# Substitutions in a helical minibinder against a YybH family protein

The target is a YybH family protein from Pseudomonadota, possibly a single domain of it. Its binding site comprises strands bearing R73, M112, L119, V142, I155 and C157, together with nearby loops, including the stretch from D77 to P83.

Target sequence: MTMPKLSMTRRDAISALGAAAFAGATGTTALAQSAPTTRKIAVRPHQIVERVAEFMANRDLEGVVSMFHPDVRIALDPDNAEPVVGHDAVREIFAGPCEARAILKARVTGEMINGDMALLQGDWTMEGQDGTPMGGGTSTEVAKQLPNGGWTYFIDCPISVPKPVRG

The starting binder was a 69-residue minibinder that met this site with two helices.

Starting sequence: MREERLRRILRAYFIAREDLEIRLRFFDDYYRRNGGLDERAEESLRSIVRMYGRRLRRLAREFREVARE

All structures and effects on binding came from computational prediction, not laboratory measurement. Each variant was built on, and compared with, the best design so far, called the incumbent. Substitutions always refer to the binder.

## E18Y

Binder E18, on helix 1, formed a salt bridge with target R73. With tyrosine there, predicted affinity was far lower, and the model could not place the binder reliably. A neutral ring presumably could not replace the charge pairing.

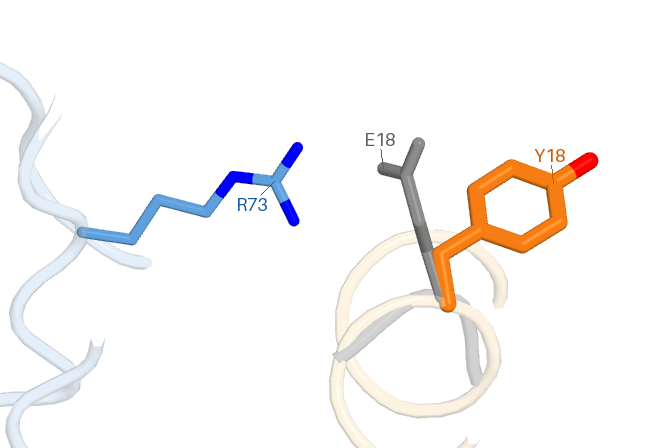
E18Y overlaid on the incumbent's pose near R73, with the old side chain gray, the new one orange and target residues blue. Each close-up shows one of several predicted models, with close polar atoms joined by dashes; the description keeps to bonds found in a majority of the models.

## F26Y, F27Y and R33D

On helix 1, F26 lay against target M112, N114, M117, A118 and L119, F27 touched M112 and L119, and R33 hydrogen-bonded to N114. The variant scored far below the incumbent and had no dependable pose. Hydroxyls may suit this largely nonpolar patch poorly, although the shorter, acidic D33 could also have been responsible.

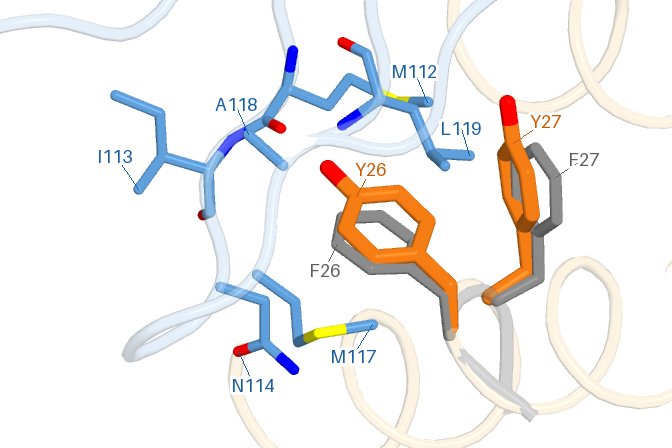
F26Y and F27Y overlaid on the incumbent's pose beside target M112, M117 and L119.

## E18R

Arginine replaced the glutamate that paired with target R73. This was predicted to impair binding severely, and no convincing complex emerged. The charge reversal probably turned an attraction into repulsion.

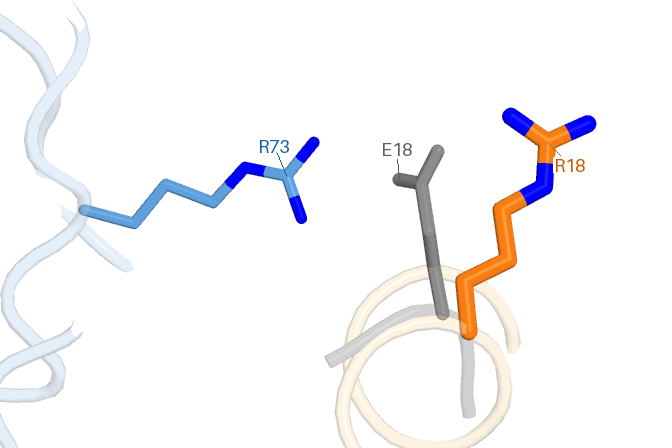
E18R overlaid on the incumbent's pose, with target R73.

## R8Y, R11A and E18D

On helix 1, R8 and R11 formed salt bridges with target E82, and E18 with R73. The variant was much less likely to bind, by the model, which left its placement uncertain. Both positive partners of E82 were gone, and aspartate may have been too short to reach R73, but these effects could not be separated.

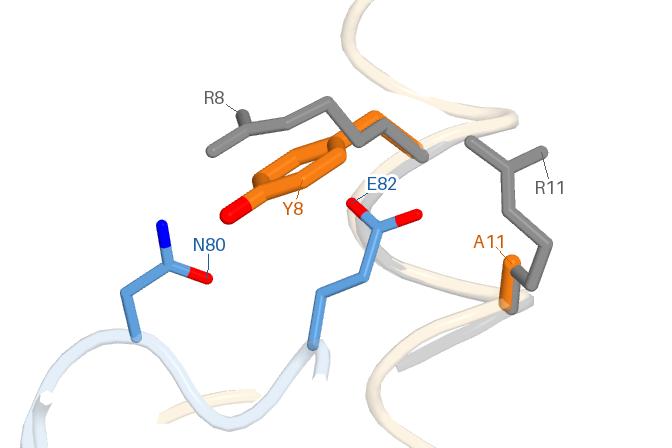
R8Y and R11A overlaid on the incumbent's pose near target N80 and E82.

## A41Q

A41, on helix 2, only grazed target M112. The glutamine variant was predicted to bind much more tightly and became the incumbent. Q41 rested against M112, and binder Y30 gained contact with target I113. The longer side chain probably filled space that alanine had left empty.

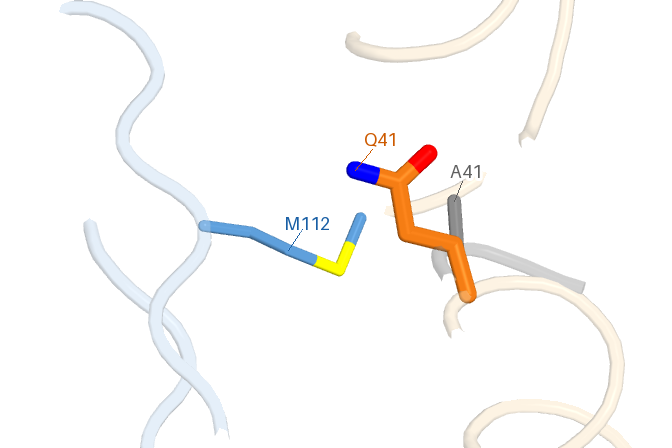
A41Q beside target M112.

## M51W

M51, on helix 2, contacted target T140, C157 and S160. Tryptophan scored below the incumbent. It lay against P78 and C157 in a shifted pose. Binder S44 and R55 gained hydrogen bonds to target Q121 and the P78 backbone, respectively, but binder R23 lost its packing on T140, and Y30 left I113. In this background, accommodating the large ring apparently cost more than it returned.

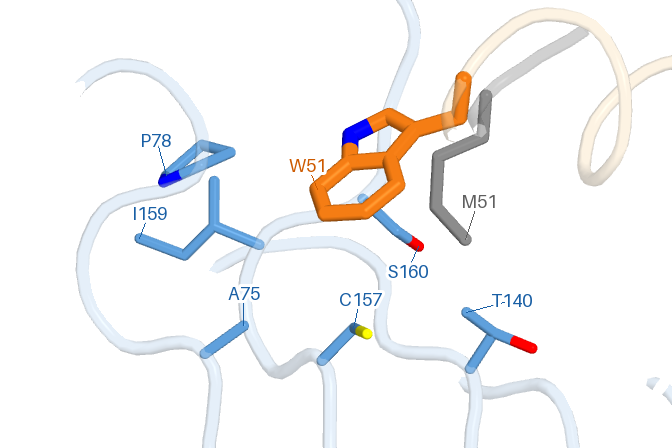
M51W among target P78, T140, C157 and S160.

## E18D, M51W and F63Y

E18 paired with target R73, M51 touched T140, C157 and S160, and F63 on helix 2 had no consistent partner. Predicted affinity was much lower. The binder adopted a different pose, with D18 skimming target L76 and N80, while W51 met A95 and G96 and hydrogen-bonded to E99. Loss of the R73 pairing may have contributed, although E18D was not isolated.

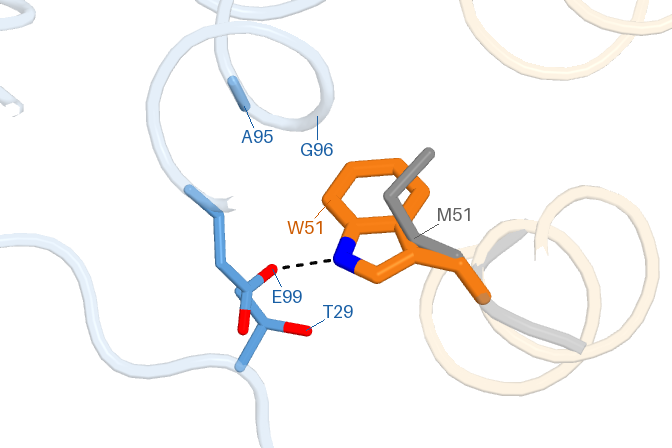
M51W with the incumbent overlaid on the new pose, near target A95, G96 and E99.

## R23N, L59Q and E62P

R23, on helix 1, hydrogen-bonded to the side chain and backbone of target T140 and lay against T140 and V142. L59 and E62, on helix 2, had no persistent contacts in the incumbent. Together the substitutions were predicted to impair binding greatly, leaving no reliable pose. Asparagine may have been too short and polar to cover V142, and proline may have disrupted helix 2.

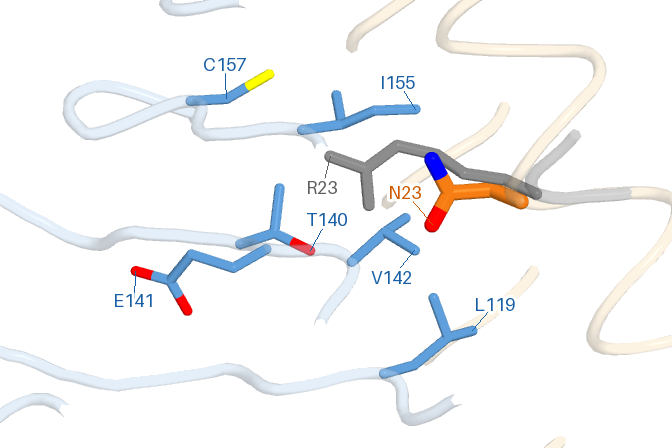
R23N overlaid on the incumbent's pose near target T140 and V142.

## Q41N, M51F and R54Y

On helix 2, Q41 touched target M112, and M51 touched T140, C157 and S160. R54 hydrogen-bonded to the S160 backbone and rested on P162. The variant scored far below the incumbent. N41 still reached M112, F51 contacted P78, C157, S160 and P162, and Y54 kept P162 while hydrogen-bonding to D79. However, the pose shifted, separating binder A12 from target E82 and breaking the salt bridge between E18 and R73. Those losses may have outweighed the local gains.

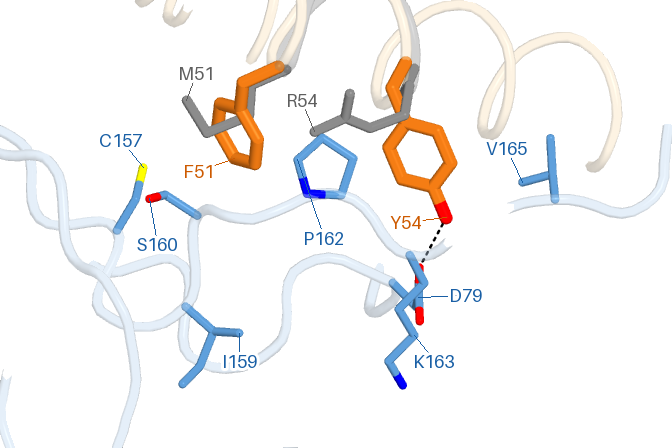
M51F and R54Y near target D79, C157, S160 and P162.

## R23I, M51W and E62I

R23 hydrogen-bonded to target T140 and touched V142, M51 met T140, C157 and S160, and E62 had no regular partner. This variant was more likely to bind, by the model, and all three substitutions were carried forward. I23 lay on V142 and I62 on A81, while W51 contacted A75, P78, P158 and I159 and hydrogen-bonded to the P158 backbone.

In the shifted pose, binder R8, R11 and A12 settled on target P83 in place of I15, while R11 lost its salt bridge to E82 and A12 its contact there. Because M51W alone had been unfavorable, the isoleucines may have supported a pose that suited the ring, or supplied the gain themselves.

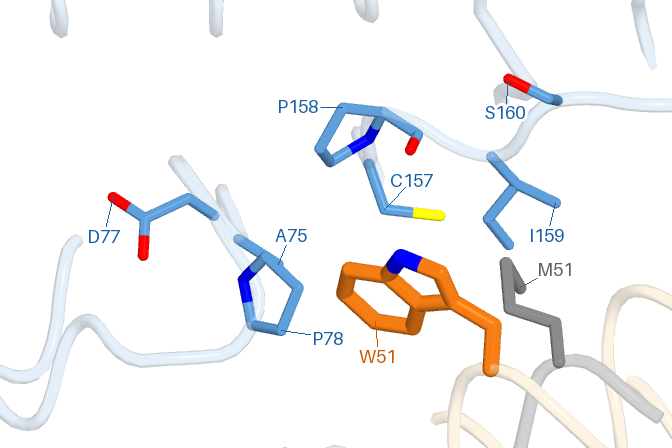
M51W among target A75, P78, P158 and I159.

## R55Y

R55, on helix 2, rested on target P78 and hydrogen-bonded to the backbone of D77, P78 and N80. Tyrosine left predicted affinity essentially unchanged and was not retained. Y55 touched A75 and P78 and hydrogen-bonded to the L76 backbone. Binder I48 and L59 gained packing, whereas R40, W51 and R58 lost interactions, suggesting a roughly even exchange.

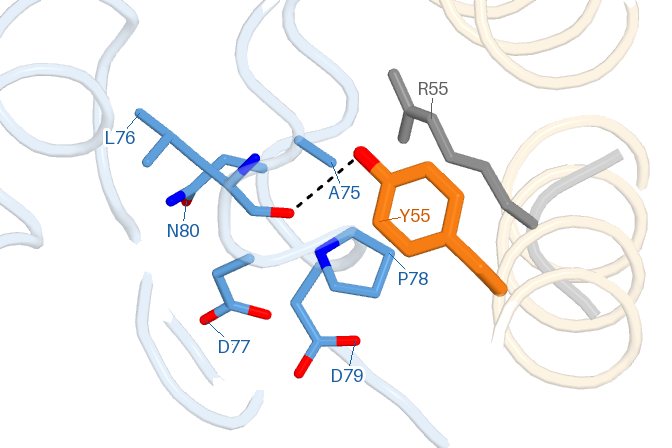
R55Y beside target A75 and the stretch from L76 to N80.

## F26K, F27E and R40H

F26 and F27 covered the target patch around M112 and L119, while R40 on helix 2 hydrogen-bonded to T109 and Q121. The variant was predicted to bind far more weakly, and its position could not be resolved. Placing charges on a nonpolar surface was a plausible cause, though histidine may also have failed to preserve the bonds made by R40.

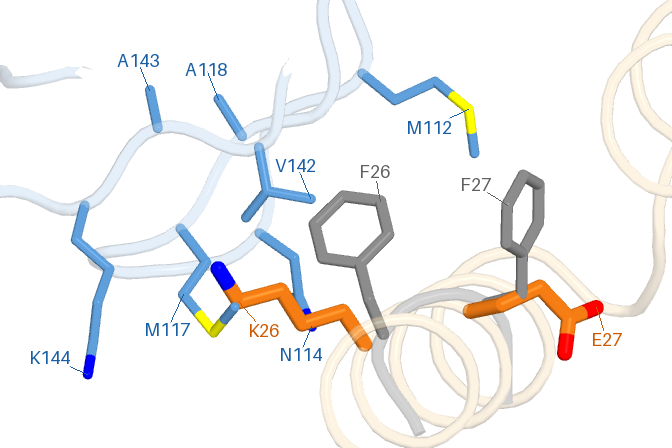
F26K and F27E overlaid on the incumbent's pose near target M112, M117 and V142.

## R11M, Y31E and Y52W

R11 lay against target P83, Y31 on helix 1 had no lasting contact, and Y52 on helix 2 touched C157 and I159. The combination was predicted to improve binding and became the incumbent. M11 stayed on P83, W52 kept C157, and E31 remained without a partner. Binder I48 moved from target I159 to L119 and T140, and W51 exchanged packing on I159 for D77. Methionine may suit the nonpolar proline ring, and W52 may have rearranged its neighbors, but no single substitution could be credited.

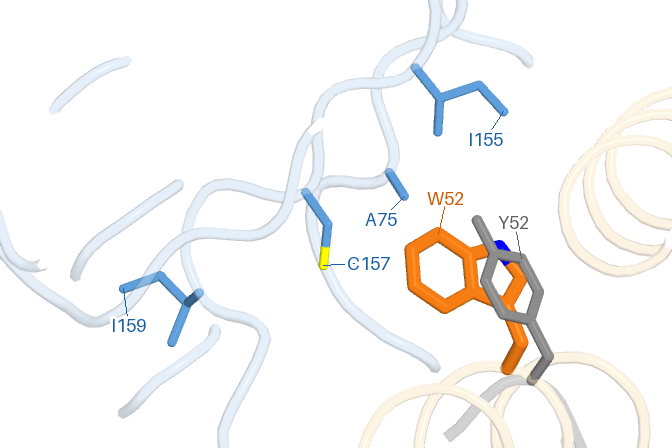
Y52W near target A75, I155, C157 and I159.

## I22A, F26E and F27Y

On helix 1, I22 rested on target I155, and F26 and F27 covered the patch around M112 and L119. The variant was far less likely to bind, by the model. It docked differently, with A22 on target V43, E26 salt-bridged to R44 and Y27 hydrogen-bonded to Q145. Reduced nonpolar coverage probably made the original site less attractive.

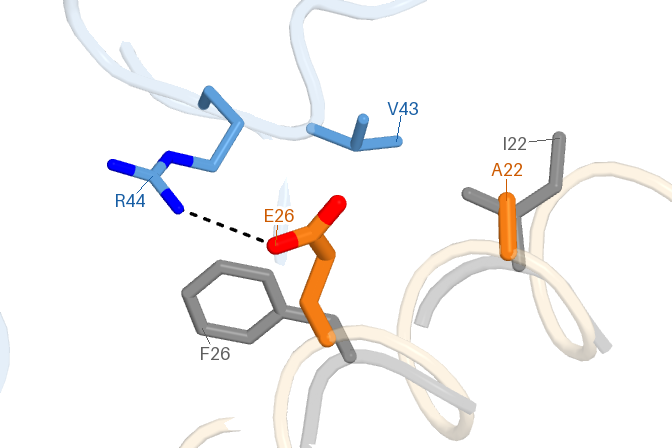
F26E and I22A with the incumbent overlaid on the new pose, beside target V43 and R44.

## I23K

I23 contacted target V142. Lysine scored far below the incumbent. K23 reached L119 and V142, and the pose shifted. Binder I15 replaced A12 on target P83, R8 lost its salt bridge to E82, and W51 left A75. Arginine had earlier occupied this position while hydrogen-bonding to T140, so lysine may have suffered from bringing a charge without such compensation.

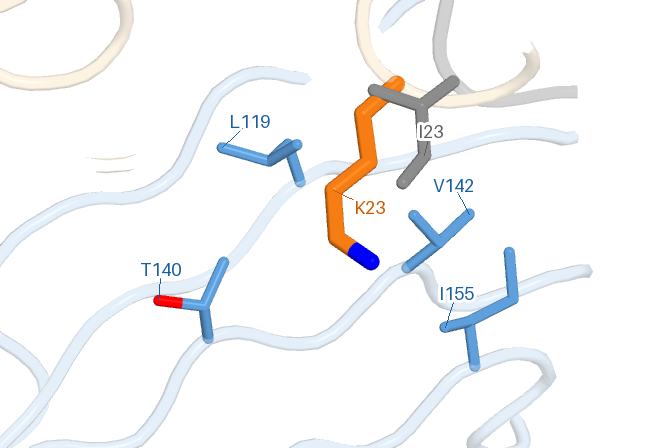
I23K among target L119, T140, V142 and I155.

## R58S

R58, on helix 2, lay against target P78 and D79 and formed a salt bridge with D79. Serine scored about level with the incumbent and was not adopted. S58 hydrogen-bonded to D79, and binder R54 took over the salt bridge, which probably offset the loss.

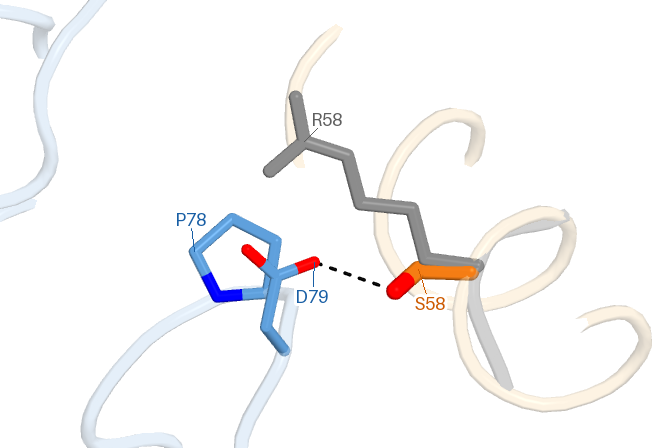
R58S beside target P78 and D79.

## Final design

The best design carried R11M, R23I, Y31E, A41Q, M51W, Y52W and E62I. It scored far above the starting binder, and its interface was predicted with confidence.

Final sequence: MREERLRRILMAYFIAREDLEIILRFFDDYERRNGGLDERQEESLRSIVRWWGRRLRRLARIFREVARE

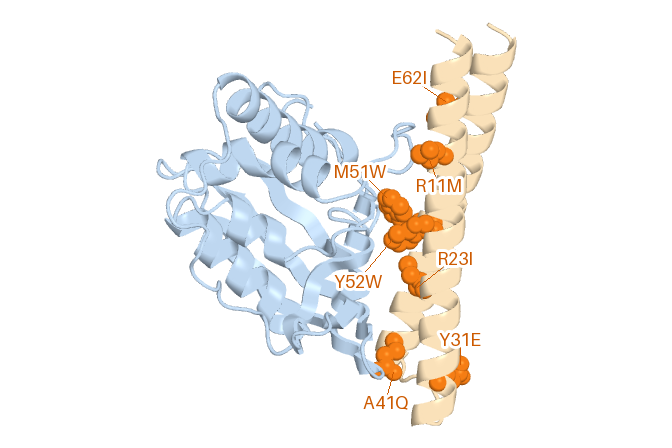
The final complex, with the target pale blue, the binder pale orange and side chains that differ from the start as orange spheres.

## What the predictions favor

On helix 1, the predictions favored glutamate at binder position 18, paired with target R73 alongside D19, while R8 paired with E82. The best design covered the nonpolar strand surface with I22 on target I155, I23 on V142, and F26 and F27 on M112 and L119. Every variant that made the phenylalanines more polar fared much worse, although each carried other changes.

On helix 2, glutamine at position 41, reaching target M112, gave the clearest single gain. W51 and W52 covered the region around target C157, but W51 was favored only in combination, entering with I23 and I62. Positions 55 and 58, facing the loop around target P78 and D79, accepted tyrosine and serine, respectively.

The predictions argued against tyrosine or arginine at binder position 18, lysine at position 23, and added bulk at position 51 without accompanying changes.